Mutating a minibinder against glycine cleavage system H protein

The target is glycine cleavage system H protein: MSIPKDLRYSGEHEWVKVEGEKARIGITHFAQSELGDIVFVELPEVGAEIKADEPFGSVESVKTVSELYAPINGTVVEVNEDLDDSPEFVNESPYEKAWMIVVEPSDASEIEKLMTAEQYEEMTQED

The starting design is an 88-residue minibinder: RRLRTLFKLEDPDDGISVEAAARLSDDGEPPMIFYRVRFRRGGHRLRIRYRERIDRRDLPRVERRAREKARELAREGRRLFRRLLRRQ

The predicted pose of the binder on its target:
């Protein structure tokens, strides 16, 4: 439903918010709705390197376990530890409370190659 | 909510974390318990995920049942993790 226009999106339903020289990453409202109630979230540690299109973590829902795929290359500088105790934030507030990691991108121009909100909305409607 | 945390136990000295959550709400689906046991030592990690359906007759004992299963998972995980550490 909600697809913020100021974010960029991957085909694996990750959103990216540019914050100066850093990028904040989480999953979309669409993704959490498809997964159902989130039971556990697994995230990397600060200092970990992530590689575009490779897993950086996982979520377990009542329906399934799903990998979280990195939308860009970078180094993790923050991890949302609230999701260890409050995984329901992924369902309730995917764009605010449930950000997952903050990274320093290896090449910030990669973010410009991700989908706009309009492109992402079109993709999810094709299903 | 339909999910409820049953317990979350950590032992930093042993590098083990044990968690269980339950879906106890009746919406036509059977009750479920979800488990996560994590081991971490010296840069090595092991993670065990398990889930089980439970009989509605066992709902009054759900936390006890979860603790018993979690102990089993932790024992098996320790055996596996010790083997992992020895391969160094």
């Amino acid at each position: 439903m909600s697809i913020p226009k100021d974010l960029r999106y991957s085909g694996e339903h990750e959103w990216v918010k540019v914050e100066g020289e850093k990028a904040r990453i989480g999953i979309t409202h669409f993704a959490q709705s498809e997964l159902g109630d989130i039971v556990f979230v697994e995230l990397p540690e600060v200092g970990a390197e992530i590689k575009a299109d490779e897993p950086f973590g996982s979520v377990e829902s009542v329906k399934t376990v799903s990998e979280l795929y990195a939308p860009i290359n970078g180094t993790v500088v923050e991890v949302n530890e609230d999701l260890d105790d409050s995984p329901e934030f992924v369902n309730e507030s995917p764009y605010e409370k449930a950000w997952m990691i903050v990274v320093e991108p290896s090449d910030a121009s990669e973010i410009e190659k991700l989908m706009t909100a309009e492109q992402y909305e079109e993709m999810t409607q094709e299903d | 909510r339909r999910l409820r945390t049953l317990f979350k136990l950590e032992d930093p000295d042993d590098g083990i974390s044990v968690e269980a959550a339950a879906r106890l709400s009746d919406d036509g689906e059977p009750p479920m318990i979800f488990y996560r046991v994590r081991f971490r030592r010296g840069g090595h990690r092991l993670r065990i995920r398990y889930r089980e359906r439970i009989d509605r007759r066992d709902l009054p004992r759900v936390e006890r049942r979860a603790r018993e299963k979690a102990r089993e998972l932790a024992r098996e995980g320790r055996r596996l993790f010790r083997r992992l550490l020895r391969r160094q």

The target site has a hydrophobic patch made of V39, F40 and V65 in strands and V62 in a loop. Around it lie acidic residues: E42 and E60 in strands, D37 and E45 in loops, and D84 and D85 in a helix. The binder faces this surface with four strands. Its L3, E19 and F34 rest against the patch, while K8 and several arginines form salt bridges with the acids.

All structures and outcomes here come from computational prediction, and none is a laboratory measurement. Each round mutates the best design so far and is compared with it. Mutations always refer to the binder.

What does V18T/R23V, both in the second strand, do to the starting design?

Result: Predicted binding is improved, and both mutations are kept. Binder R23 only grazed target V62, whereas V23 sits against target V39 and F40. Binder A21 also meets F40, although some other contacts lapse. Position 18 makes no lasting contact as either residue. A compact nonpolar side chain plausibly suits the patch better than arginine, but the two mutations are not tested separately.

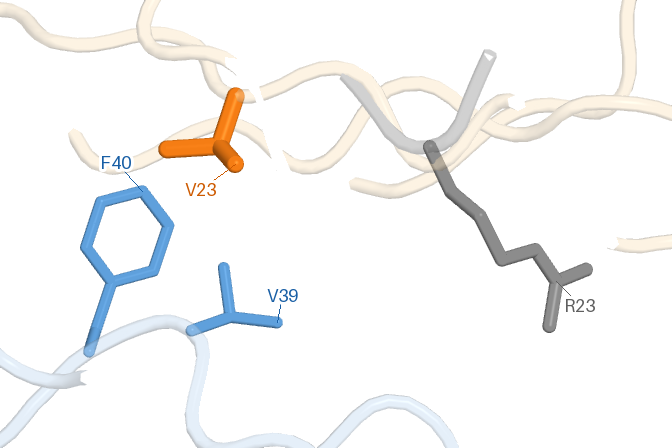
R23V near target V39 and F40, with the old binder laid onto the new pose; old side chains are gray, new ones orange and target residues blue. The close-ups each come from a single predicted structure, whose polar contacts are dashed; the text counts only contacts that most of the models share.

What happens with S25W, farther along the same strand?

Result: The design ranks better, so W25 is carried forward. The small serine hardly reached target V62, but the tryptophan packs against it, probably burying more of this nonpolar loop residue. A like-charge encounter between binder D27 and target D37 also disappears.

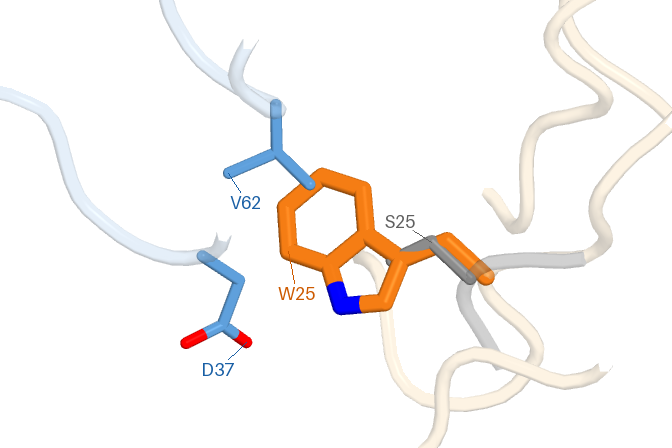
S25W with target D37 and V62.

How does Y35I/R51Y, in the third and fourth strands, fare?

Result: Predicted affinity decreases sharply, and the pair is discarded. Binder R51 formed a salt bridge with target E60 and hydrogen bonds to the backbone of target S61 and V62. Tyrosine lacks the positive charge and keeps none of these. Position 35 just brushes target F40 before and after, which makes R51Y the likelier cause.

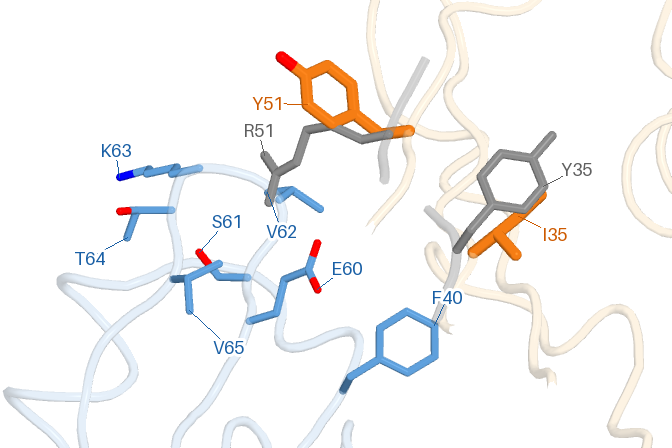
Y35I/R51Y with target F40 and the stretch from E60 to V65.

What is the effect of K8S, in the first strand?

Result: It ranks worse and is dropped. Binder K8 paired with target D84 and D85 and donated a hydrogen bond to the D84 backbone. Serine is short and neutral, and has no lasting hold on the target. Binder L3 also comes away from target D37 and V39, suggesting that the lysine helps position the strand.

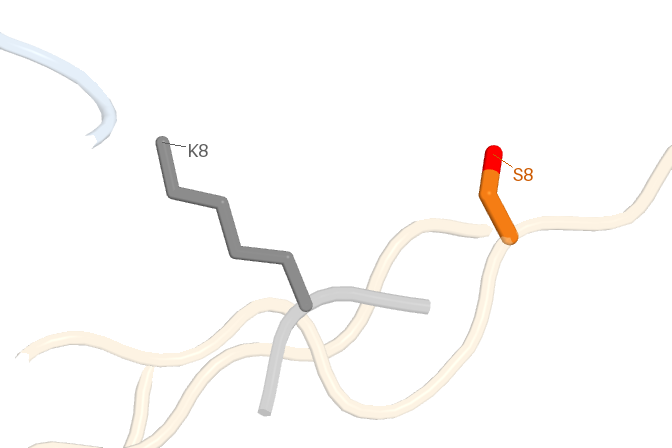
K8S, with the old binder laid onto the new pose and no target residue near enough to draw.

What about V23S/F34L, in the second and third strands?

Result: The predicted effect is strongly negative, so neither stays. Binder V23 lay against target V39 and F40, but serine only skims F40. At binder position 34, phenylalanine spanned target V39 and V62, while leucine meets V39 and F40 instead. Both mutations shrink a side chain facing the patch, so poorer hydrophobic coverage is a reasonable explanation, though their shares are unknown.

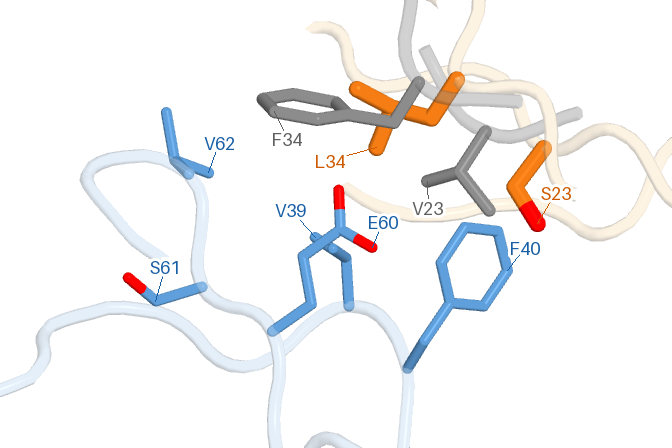
V23S/F34L with target V39, F40, E60, S61 and V62.

How does F34M/R45L, in the third and fourth strands, compare?

Result: Predicted binding is reduced, and the best design so far stands. Binder M34 touches target V39 and V62 just as the phenylalanine did. Binder R45 had been forming a salt bridge with target E45, which leucine cannot do, and binder K8 loses its bridge to target D84. The cost could come from the missing ion pairs, from trading a rigid ring for a flexible chain, or from both.

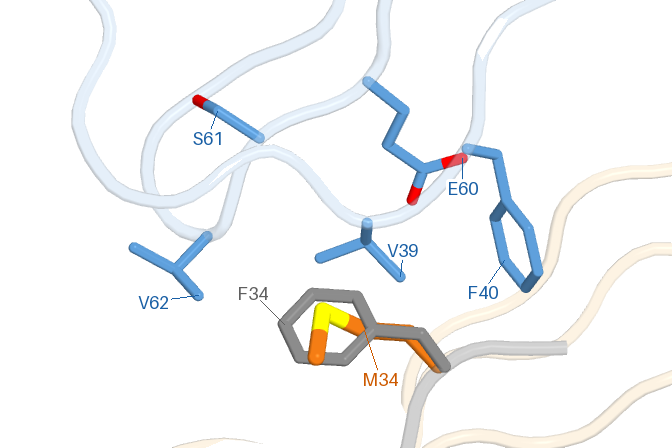
F34M with target V39, F40, E60, S61 and V62.

What follows from K8A/R45K, in the first and fourth strands?

Result: This pair is predicted to diminish binding and is set aside. Binder K45 preserves the salt bridge to target E45. Alanine at position 8, however, gives up target D84 and D85, and binder L3 again leaves target D37 and V39. The resemblance to K8S points toward the loss of K8.

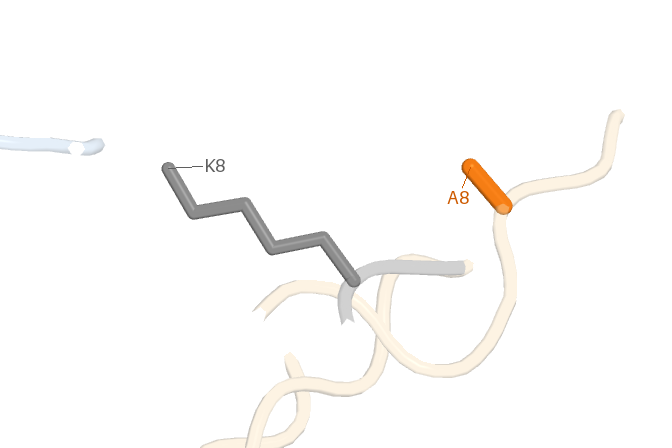
K8A, with the old binder laid onto the new pose and no target residue within drawing range.

How does the design respond to E19R/R49Y, in the second and fourth strands?

Result: It ranks far worse, and both mutations are rejected. Binder Y49 retains the arginine's hydrogen bond to target S58 and its contact with target V65. It also lies against target E60, but can no longer form a salt bridge there. Elsewhere, binder V23 loses target V39 and binder R38 loses target D84. Position 19 has no persistent contact with either charge, so the lost pairing with E60 is the more direct suspect.

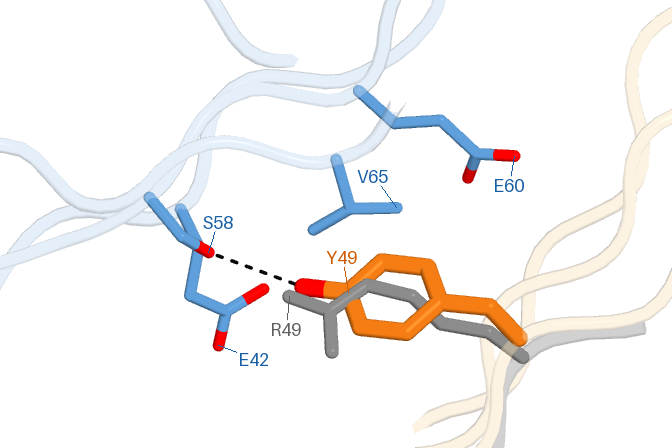
R49Y with target E42, S58, E60 and V65.

What does R36F, in the third strand, do?

Result: Predicted affinity falls steeply, so R36 stays. The arginine did two jobs, packing against target F40 and E42 while forming salt bridges with E42 and D84. Phenylalanine manages only the packing, and binder K8 and R38 lose their bridges to target D84 as well. Where the patch meets the acids, a side chain with both a nonpolar stem and a charged tip appears to fit better than a ring.

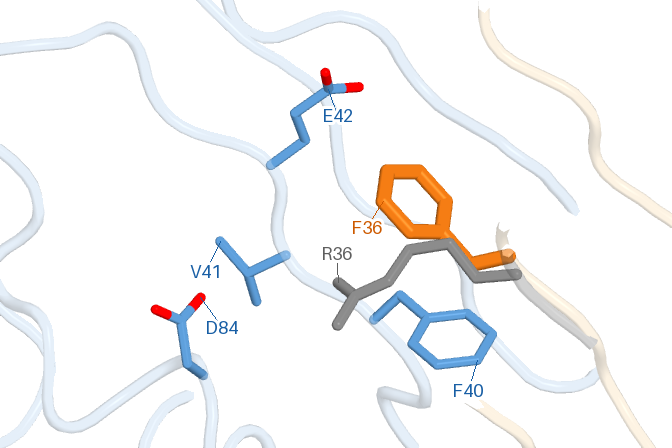
R36F with target F40, V41, E42 and D84.

What comes of F34E/R47K, in the third and fourth strands?

Result: The design ranks far worse and is not kept. The prediction gives no reliable placement of the binder, so new contacts cannot be read. Previously, binder F34 covered target V39 and V62, and binder R47 paired with target E42. Lysine conserves the charge, whereas glutamate brings a negative charge to a hydrophobic patch ringed by acids. Chemistry therefore suggests F34E as the main problem.

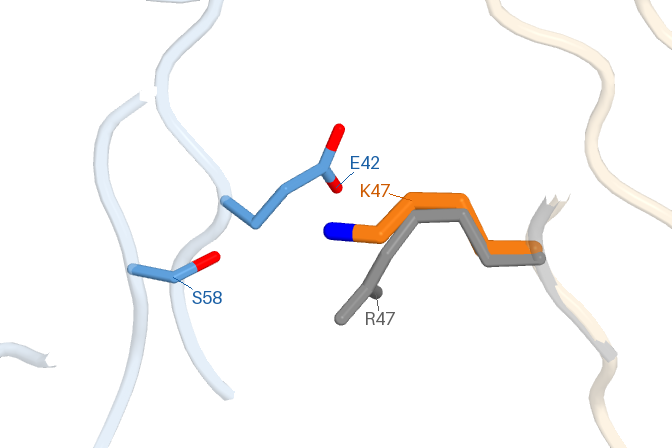
R47K near target E42 and S58, with the variant laid onto the earlier design's pose.

Where does K8R/R51Y, in the first and fourth strands, leave the design?

Result: Predicted binding is greatly reduced, and the pair is dropped. Binder Y51 again fails to replace the arginine's bonds to target E60, S61 and V62. Binder R8, although positive, does not take over the lysine's contacts with target D84 and D85, and binder L3 loses its packing too. Charge alone may not suffice at position 8, but the accompanying R51Y leaves that uncertain.

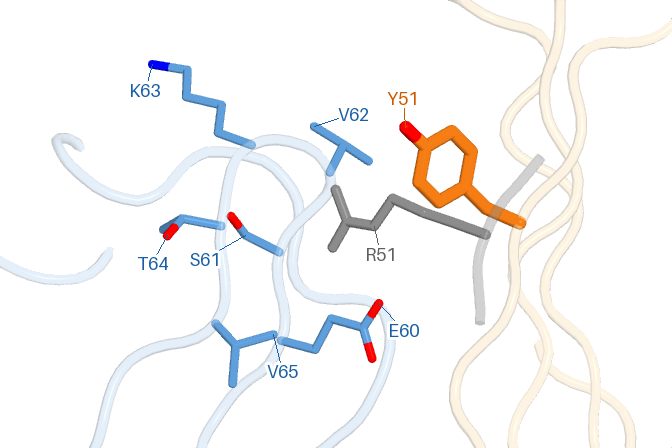
R51Y with the target stretch from E60 to V65.

What does F34L do by itself?

Result: Predicted affinity decreases, so F34 remains. In place of the ring's packing on target V39 and V62, leucine makes only glancing contact with these and nearby residues. This isolates a cost at position 34 and suggests that being hydrophobic is not enough: the ring's size and flat shape seem to matter.

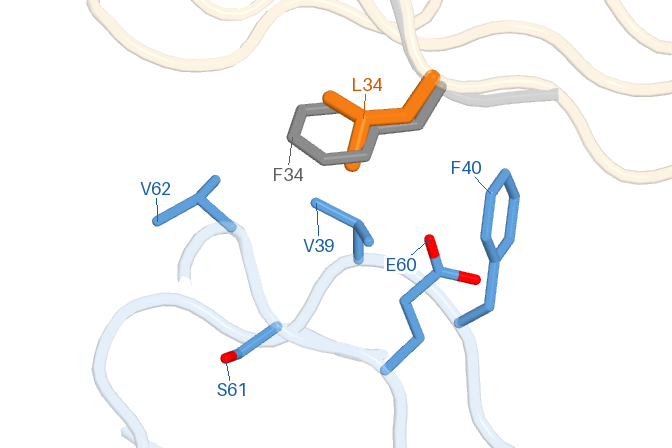
F34L with target V39, F40, E60, S61 and V62.

How does R45K/R49K, both in the fourth strand, turn out?

Result: It ranks worse, and the arginines are retained. Binder K45 still pairs with target E45. Binder K49, though, only skirts target E42, E60 and V65, losing the E60 salt bridge and the hydrogen bond to target S58. Arginine's longer reach and broad, hydrogen-bonding tip may be what lets it engage both partners, although R49K is not tested alone.

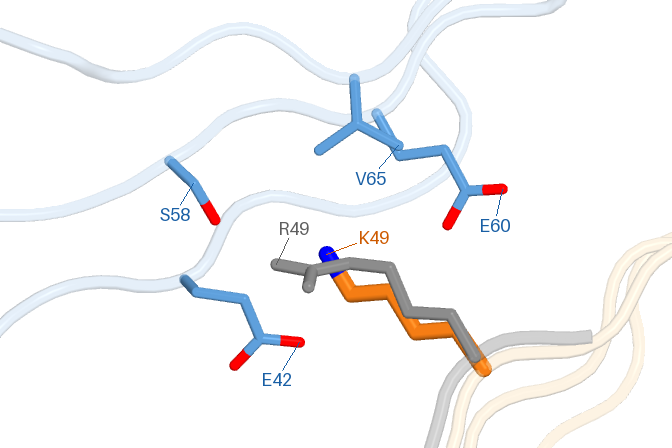
R49K with target E42, S58, E60 and V65.

What is the outcome of P12V/R47V, in the first and fourth strands?

Result: The pair is predicted to boost binding and joins the best design so far. Binder V47 still packs against target E42 but gives up the salt bridge. Binder R45 now pairs with E42 and hydrogen bonds to the backbone of target L43, perhaps because the smaller neighbor leaves it room. Position 12 has no lasting target contact either way, though valine generally suits a strand better than proline. Either mutation could contribute.

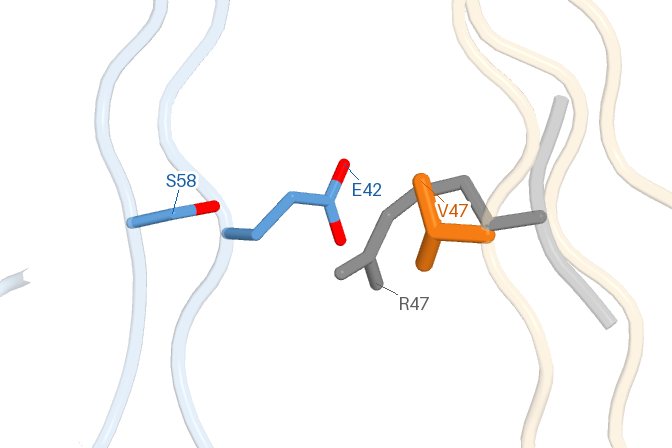
R47V with target E42 and S58.

Does V37A, in the third strand, change anything?

Result: Predicted binding is essentially unchanged, and the mutation is not adopted. Neither residue at binder position 37 engages the target. Binder K8 loses its bonds to target D84 and binder R36 its packing on target E42, yet the ranking holds, so not every lost contact carries a visible cost.

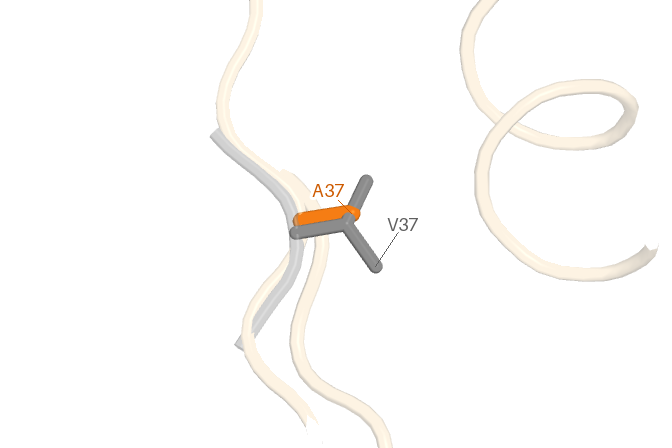
V37A, with no target residue close enough to draw.

What happens when the first strand takes K8P?

Result: The predicted effect is negative, and K8 stays. Proline loses the lysine's bonds to target D84 and D85, and it may also disturb the strand, since it has no backbone NH. As with serine, removing the long, positive side chain is the simplest explanation.

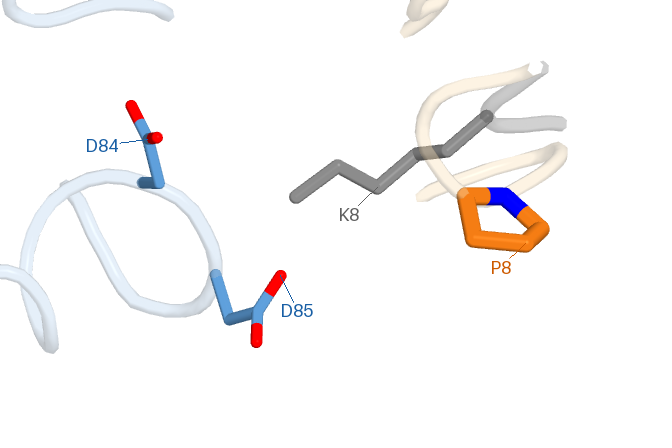
K8P with target D84 and D85.

How does R40K/R41Y, at adjacent positions in the third strand, perform?

Result: It ranks about the same and is not carried forward. Binder K40 maintains the arginine's salt bridge to target E45, so either positive side chain seems adequate here. Binder position 41 has no regular target partner before or after.

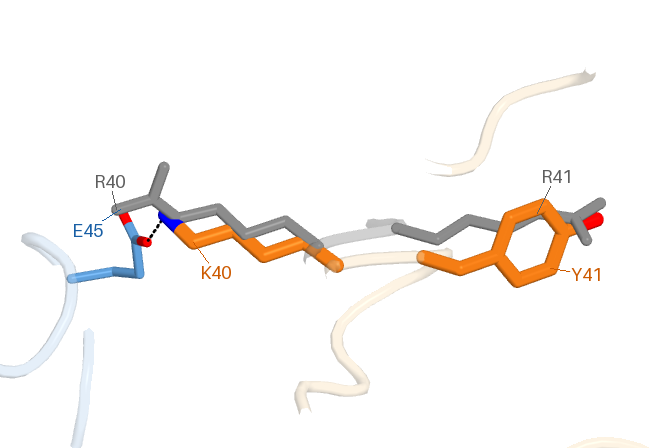
R40K/R41Y with target E45.

And what does R41Y do alone?

Result: Predicted affinity is little changed, and the best design so far stands. Neither arginine nor tyrosine at binder position 41 holds on to the target. This also suggests that the previous round was not hiding a gain and a loss that cancelled.

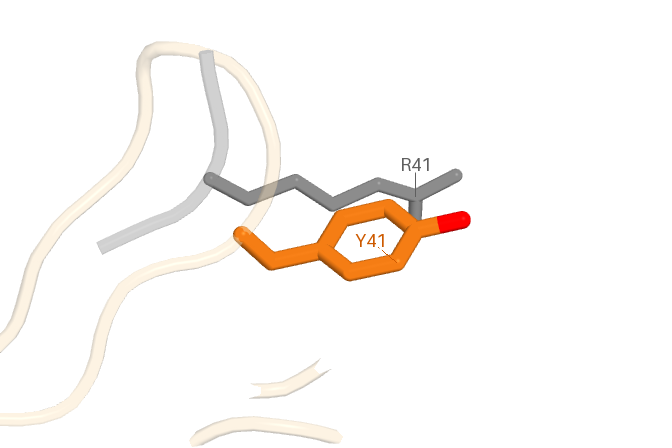
R41Y, with no target residue near enough to be shown.

What is the effect of A21T/I48V, in the second and fourth strands?

Result: The ranking stays about level, and neither mutation is kept. Binder T21 rests on target F40 as alanine did, while position 48 makes no lasting contact. Binder F34 gains contact with F40, but binder E19 nears the like-charged target D84, and K8 and R36 each lose a contact. These shifts may offset one another or simply matter little.

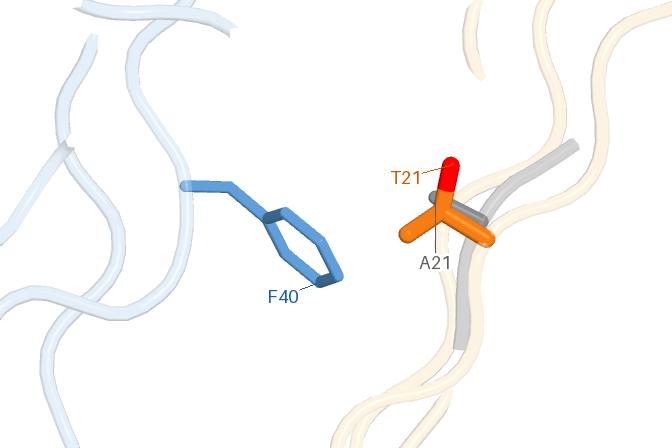
A21T with target F40.

The overall best design carries P12V/V18T/R23V/S25W/R47V. It ranks far better than the start, and its interface is predicted with confidence.

Its sequence is: RRLRTLFKLEDVDDGISTEAAAVLWDDGEPPMIFYRVRFRRGGHRLVIRYRERIDRRDLPRVERRAREKARELAREGRRLFRRLLRRQ

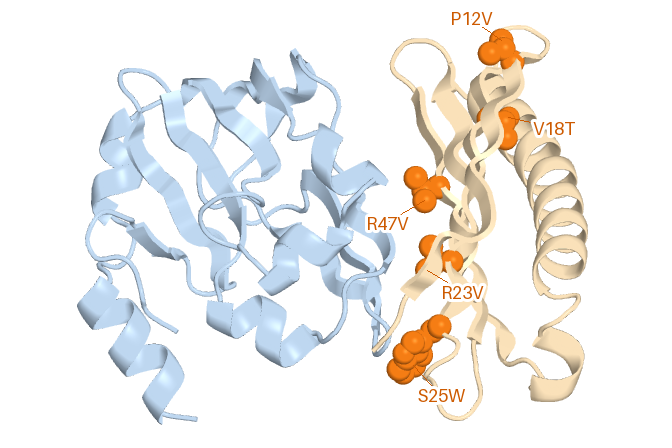
The final complex, with the target pale blue, the binder pale orange and the side chains that differ from the start as orange spheres.

For this target, the predictions favor a binder that covers the hydrophobic patch and pairs with the surrounding acids. Over target V39, F40 and V62, they favor a compact nonpolar residue at binder position 23, tryptophan at 25 and phenylalanine at 34, with L3 and A21 alongside.

Around the patch, they favor specific positive side chains. Binder K8 reaches target D84 and D85, and binder R36 packs on target F40 while bridging E42 and D84, joined by binder R38. Binder R49 and R51 hold target E60 and its neighbors, though the evidence for these two comes from paired mutations. Either arginine or lysine at binder position 40 serves target E45. Not every arginine is needed, since valine at 47 works when binder R45 takes over target E42.

The predictions argue against smaller, polar or acidic replacements over the patch, against aromatic rings in place of the arginines at 36, 49 and 51, and against assuming that lysine and arginine are interchangeable at 8 or 49.